# A nanobody against a Phenylobacterium ACT domain

The target, an ACT domain-containing protein from Phenylobacterium: MAESAPSPRRTFLLETAPEADALLRVLAPFAALGARILALEAREAQGRTSIRIEAEGVGGEAGDHLAERLRRLPFVMQVGVVWRLEAAT

The starting nanobody: QVQLQESGGGLVQAGGSLRLSCAASEHLSSRYALGWFRQAPGKEREFVAAISWNGRITYYADSVKGRFTISRDNAKRTQYLQMSSLKPEDTAVYYCAAGNNDYWVAFEEEYDYWGQGTQVTVSS

The site lay mostly on the target's β-strands. The nanobody's CDR2 and adjoining framework ran alongside target residues Val82 to Ala87, held by backbone hydrogen bonds. CDR3 covered a neighbouring patch, where the target's Leu13 sat among polar residues such as Glu15, Glu41, Arg52 and Gln78.

All structures and outcomes here were computed, and none was measured. Each mutant was built on the incumbent, the best design so far, and compared with it. Mutations refer to the nanobody, and both chains are numbered sequentially, without an antibody numbering scheme.

## 1. Y59H

Y59H, in CDR2, underperformed the starting design in silico. Tyr59 had hydrogen-bonded to the target's Arg52 and rested against Val82 and Arg84. Histidine's shorter ring may have been unable to do both jobs, but the mutant had no reliable docking geometry to confirm this.

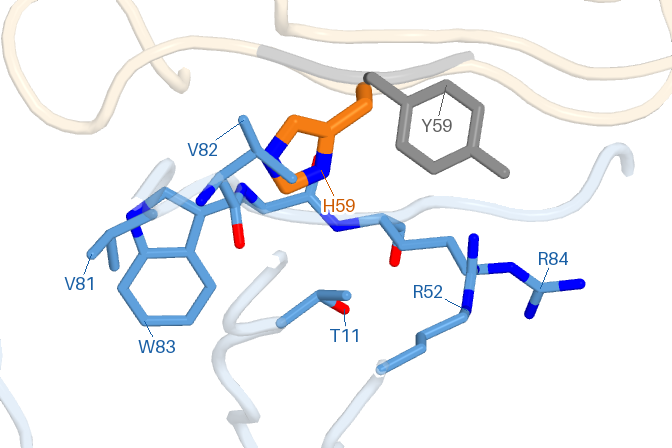
Y59H laid onto the earlier pose near target Arg52, Val82 and Arg84, with the old side chain gray, the new one orange and target residues blue. These views use one predicted model apiece and draw its polar contacts as dashes; some don't hold up in repeat predictions, and the text doesn't count them.

## 2. Y59D

Y59D also underperformed in silico. An aspartate might seem suited to the target's Arg52 and Arg84, but it gave up tyrosine's reach and aromatic surface. Again the complex could not be modelled convincingly, and Tyr59 stayed.

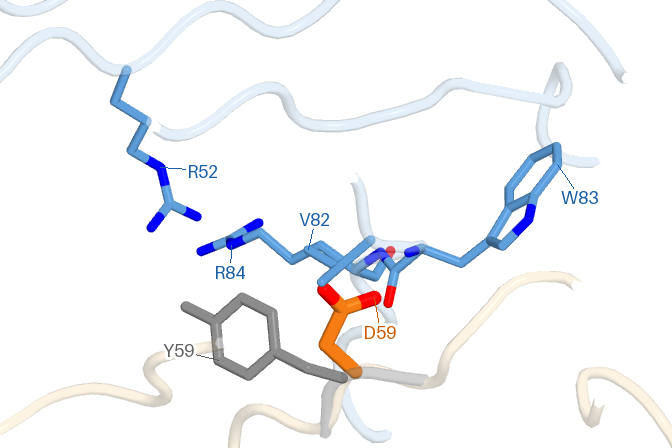
Y59D laid onto the earlier pose, with target Arg52, Val82, Trp83 and Arg84.

## 3. A106Y

With A106Y, in CDR3, the mutant outperformed the starting design by a wide margin in silico. Alanine had only grazed the target's Leu13, Gly80 and Val82, whereas tyrosine settled against Leu13, Val79 and Gly80. Glycine leaves a strand's surface open, and the ring probably filled that space. Nearby, the nanobody's Tyr59 gained packing with Arg52, and its Trp104 with Glu41. This mutant became the incumbent.

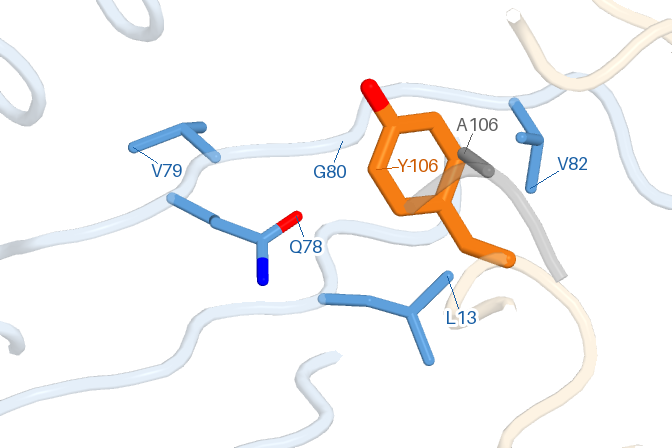
A106Y beside target Leu13, Val79, Gly80 and Val82.

## 4. F107T

F107T fell far short of the incumbent in silico. Phe107 had spread across the target's Leu13, Leu14, Glu15 and Gln78, a span that a small, polar threonine was unlikely to cover. No dependable binding mode emerged.

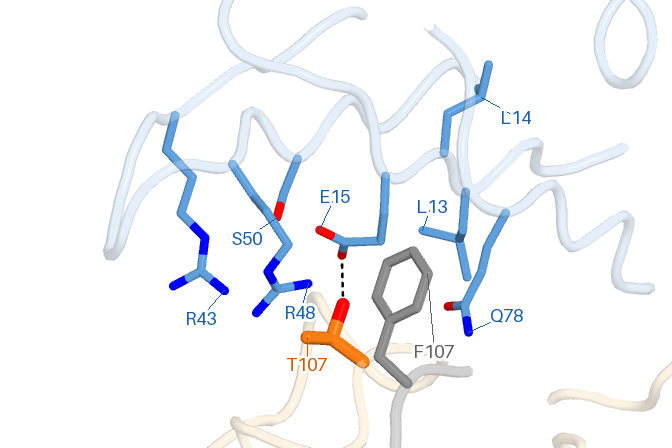
F107T with target Leu13, Leu14, Glu15 and Gln78.

## 5. Y103L + W104G

The CDR3 double mutant Y103L + W104G greatly outperformed the incumbent in silico. Tyr103 had hydrogen-bonded to the target's Glu41 and Arg52, while Trp104 had covered Leu13, Glu41, Arg43 and Ser50 to Arg52. Now Leu103 lay across Glu41, Ala42, Arg43, Ser50 and Arg52, and Gly104 merely brushed Glu15.

The nanobody's Asn101 gained hydrogen bonds to Arg43 and Ser50, and its Asp102 formed a salt bridge with Arg43. In exchange, Tyr59 let go of the target's Arg52, and Tyr106 of Leu13. Shedding bulk plausibly let the loop reseat and bring its polar groups to bear, though neither mutation was tested alone. Both were carried forward.

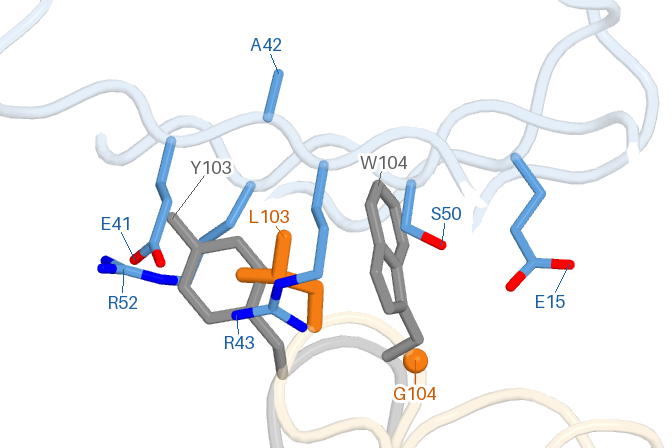
Y103L + W104G, with the old binder laid onto the new pose, near target Glu41, Arg43, Ser50 and Arg52.

## 6. Y106H

In silico, Y106H was about level with the incumbent. Histidine met the target's Gly80 and Val82 just as tyrosine had, and the nanobody's Phe107 picked up Gly80. A flat ring seemed to matter more here than the tyrosine hydroxyl. With nothing gained, Tyr106 remained.

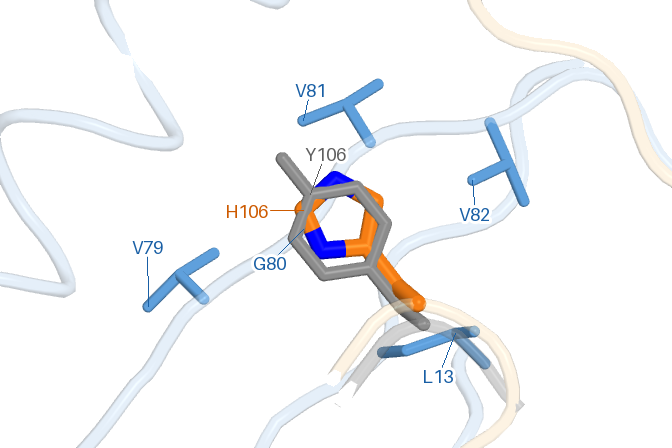
Y106H against target Gly80 and Val82.

## 7. Y59K

Y59K underperformed badly in silico. Tyr59 had been leaning on the target's Arg84; the mutant docked differently, with Lys59 near the like-charged Arg48. Positive charge may have been unwelcome among these arginines, but loss of the tyrosine ring was what all the mutations at this position shared.

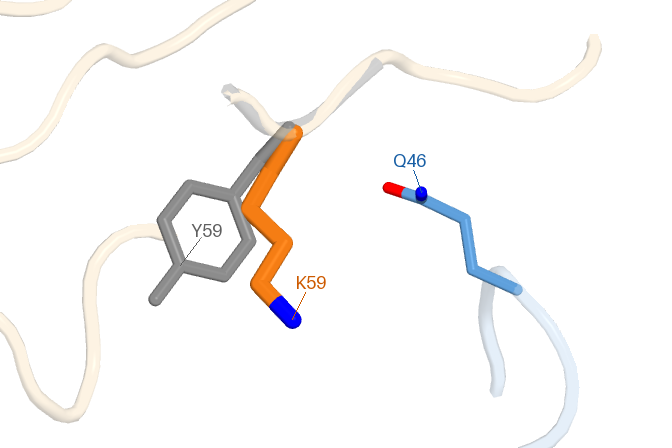
Y59K, with the old binder laid onto the new pose, near target Gln46.

## 8. E110W

E110W, in CDR3, neither outperformed nor underperformed appreciably in silico. Glu110 had sat against the target's Glu15, like charge beside like. Tryptophan hydrogen-bonded to Glu15 and touched Gln46 and Arg48 as well, while the nanobody's Glu109 formed a salt bridge with Arg48. The contacts looked better but did not explain the flat result, and Glu110 was kept.

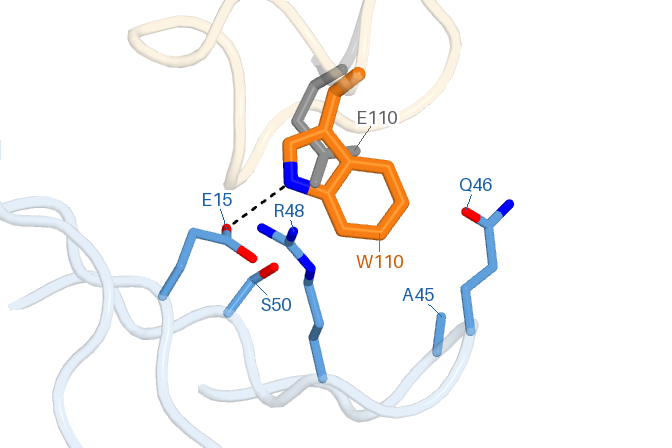
E110W among target Glu15, Gln46 and Arg48.

## 9. V105W

The CDR3 mutant V105W underperformed heavily in silico. Valine had scarcely reached the target's Leu13, while tryptophan contacted Thr11, Leu13 and Val82. However, the nanobody lost the bond from Asn101 to Ser50, the salt bridge from Asp102 to Arg43 and the contact of Phe107 with Val79. The indole apparently found room by disturbing the rest of the loop.

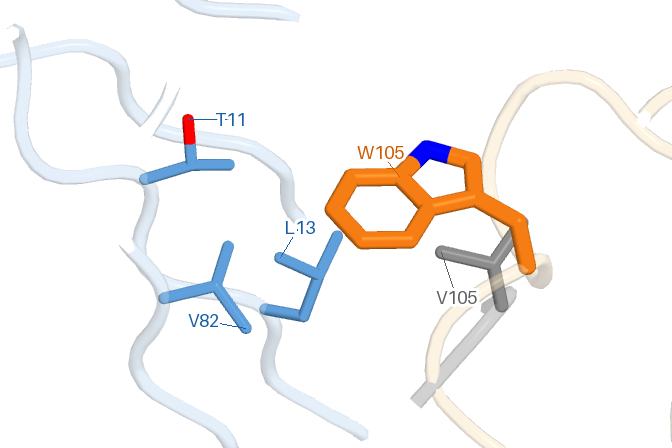
V105W with target Thr11, Leu13 and Val82.

## 10. F107L

F107L left the design well behind the incumbent in silico. Leucine kept the target's Glu15 and Gln78 but missed Leu13, Leu14 and Val79. The nanobody's Tyr106 traded Val82 for Leu13, and its Asn101 and Leu103 lost Ser50 and Ala42, respectively. Being hydrophobic was evidently not enough; the breadth of the phenyl ring probably counted too.

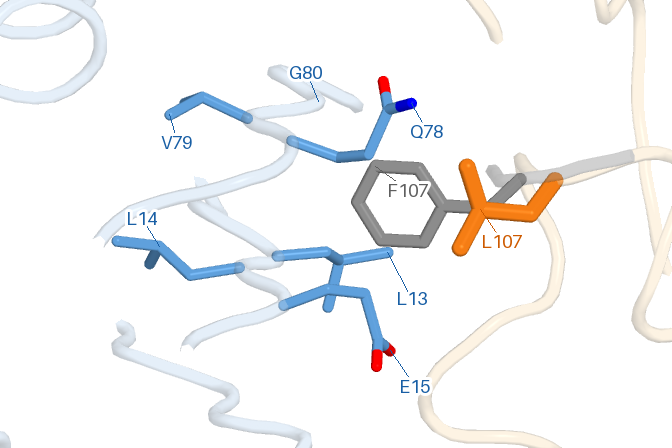
F107L with target Leu13, Leu14, Glu15, Gln78 and Val79.

## 11. S52N

S52N, in CDR2, outperformed the incumbent in silico and replaced it. Neither serine nor asparagine made a persistent contact with the target, so the interface did not explain the gain. An effect on the shape of CDR2 was possible but remained conjecture.

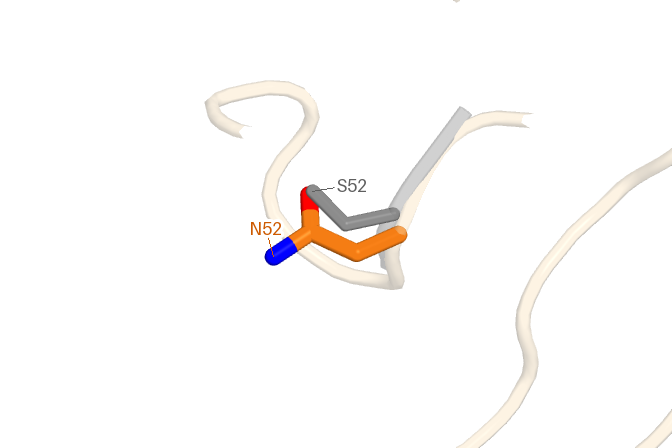
S52N, with no target residue close enough to be drawn.

## 12. L103W

L103W markedly underperformed the new incumbent in silico. Tryptophan touched the same target residues as leucine: Glu41, Ala42, Arg43, Ser50 and Arg52. Yet the nanobody's Asn101 lost its bond to Ser50, Asp102 its salt bridge to Arg43, and Glu110 its packing with Glu15. The larger ring likely crowded its polar neighbours out of position.

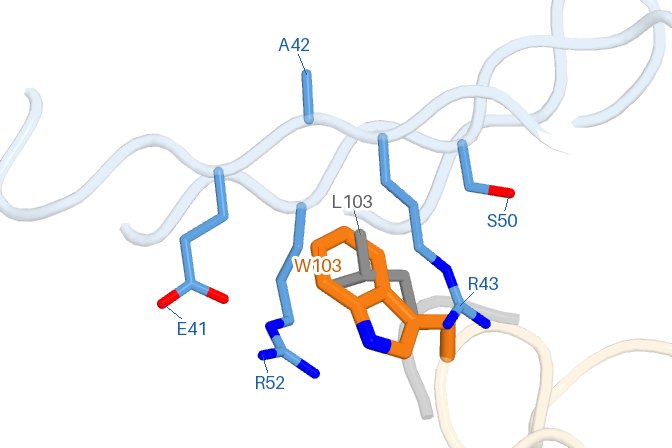
L103W over target Glu41, Ala42, Arg43, Ser50 and Arg52.

## 13. V105W

Tried on the incumbent carrying Asn52, V105W underperformed by a large margin in silico. Tryptophan again extended to the target's Thr11, Leu13 and Val82. This time the nanobody's Asn101 lost its bonds to both Arg43 and Ser50, and Phe107 again came off Val79. As before, local packing seemed to come at the loop's expense.

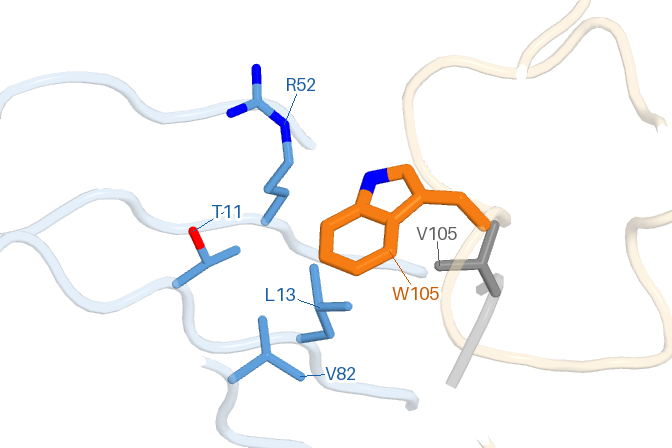
V105W near target Thr11, Leu13, Arg52 and Val82.

## 14. R56P + F107Y

Together, R56P + F107Y underperformed severely in silico. In CDR2, Pro56 preserved arginine's backbone hydrogen bond with the target's Ala87 and added packing against Glu86 and Ala87. Tyr107 hydrogen-bonded to the backbone of Leu13 and Gly80 but lost phenylalanine's contacts with Leu14 and Val79. The nanobody's Arg31 also came near the like-charged target Arg43. The added hydroxyl may have shifted the ring, though the proline could not be ruled out as the cause.

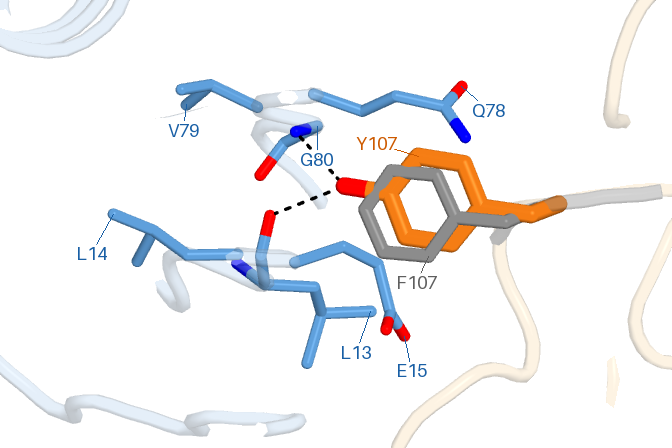
F107Y with target Leu13, Leu14, Val79 and Gly80.

## 15. V105P

V105P trailed the incumbent by a long way in silico. Valine's contact with the target's Leu13 had been marginal, yet the mutant could not be placed with any certainty. Proline restricts the backbone and removes its amide hydrogen, so it may have upset the conformation of CDR3.

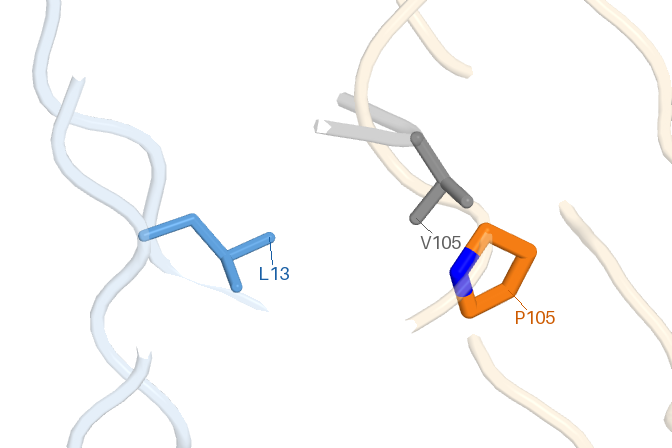
V105P near target Leu13.

## 16. V105F

Another large underperformance in silico came with V105F. Phenylalanine pressed against the target's Leu13 and Val82, and the nanobody's Tyr59 and Tyr106 gained contacts too. No lost interaction accounted for the result. Taken with tryptophan and proline, it suggested that valine suited the loop's shape, however little of the target it touched.

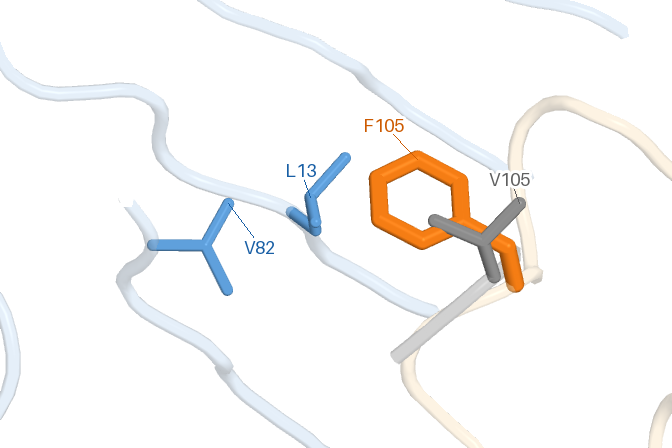
V105F against target Leu13 and Val82.

## 17. I57V + F107I

I57V + F107I strongly underperformed in silico. In CDR2, Val57 retained isoleucine's contact with the target's Arg84 and added Glu86. Ile107, like leucine before it, held Glu15 and Gln78 but lost Leu13, Leu14 and Val79, and the nanobody's Glu110 lost a salt bridge to Arg48. The parallel with F107L pointed to position 107, although the two mutations were not separated.

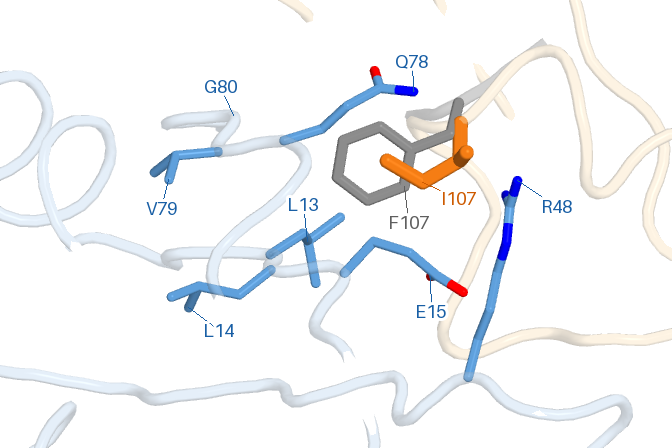
F107I with target Leu13, Leu14, Glu15, Gln78 and Val79.

## The final design

The best design was mutant 11, carrying S52N + Y103L + W104G + A106Y. It far outperformed the starting nanobody in silico, and its interface was predicted with confidence.

Its sequence: QVQLQESGGGLVQAGGSLRLSCAASEHLSSRYALGWFRQAPGKEREFVAAINWNGRITYYADSVKGRFTISRDNAKRTQYLQMSSLKPEDTAVYYCAAGNNDLGVYFEEEYDYWGQGTQVTVSS

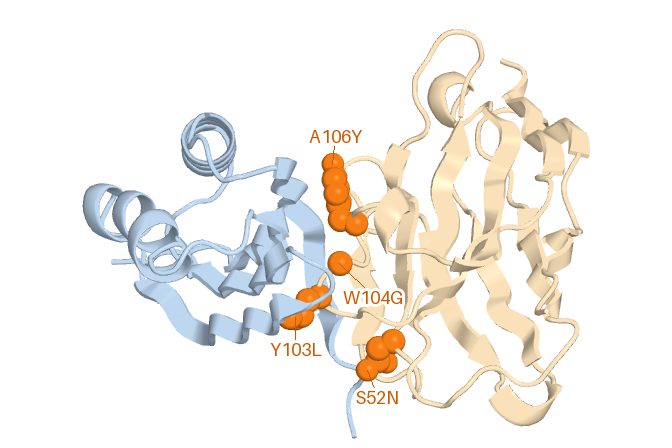
The final complex, with the target pale blue, the nanobody pale orange and the side chains that differ from the start as orange spheres.

## What this target wants from a binder

The predicted interface had two anchors. In the first, nanobody residues 56, 58 and 60 paired through their backbones with the target's Ala87, Leu85 and Trp83. Phe47, Asp62 and Lys65 supported this pairing, and the predictions favored tyrosine at 59, against the target's Arg84, over histidine or a charged residue.

The second anchor was CDR3. The predictions favored phenylalanine at 107, spanning the target's Leu13 to Glu15, Gln78 and Val79, and a flat ring at 106, tyrosine or histidine, over Gly80 and Val82. They favored leucine at 103 paired with glycine at 104, which left Asn101 and Asp102 able to engage the target's Arg43, and Asn101 to reach Ser50. Position 110 tolerated glutamate or tryptophan, and asparagine was preferred to serine at 52 for no visible reason.

The predictions argued against replacing Tyr59 or Phe107, putting tryptophan at 103, or exchanging Val105 for an aromatic residue or proline. Added bulk helped at the underfilled position 106, but elsewhere in CDR3 it often came at the cost of the loop's polar contacts.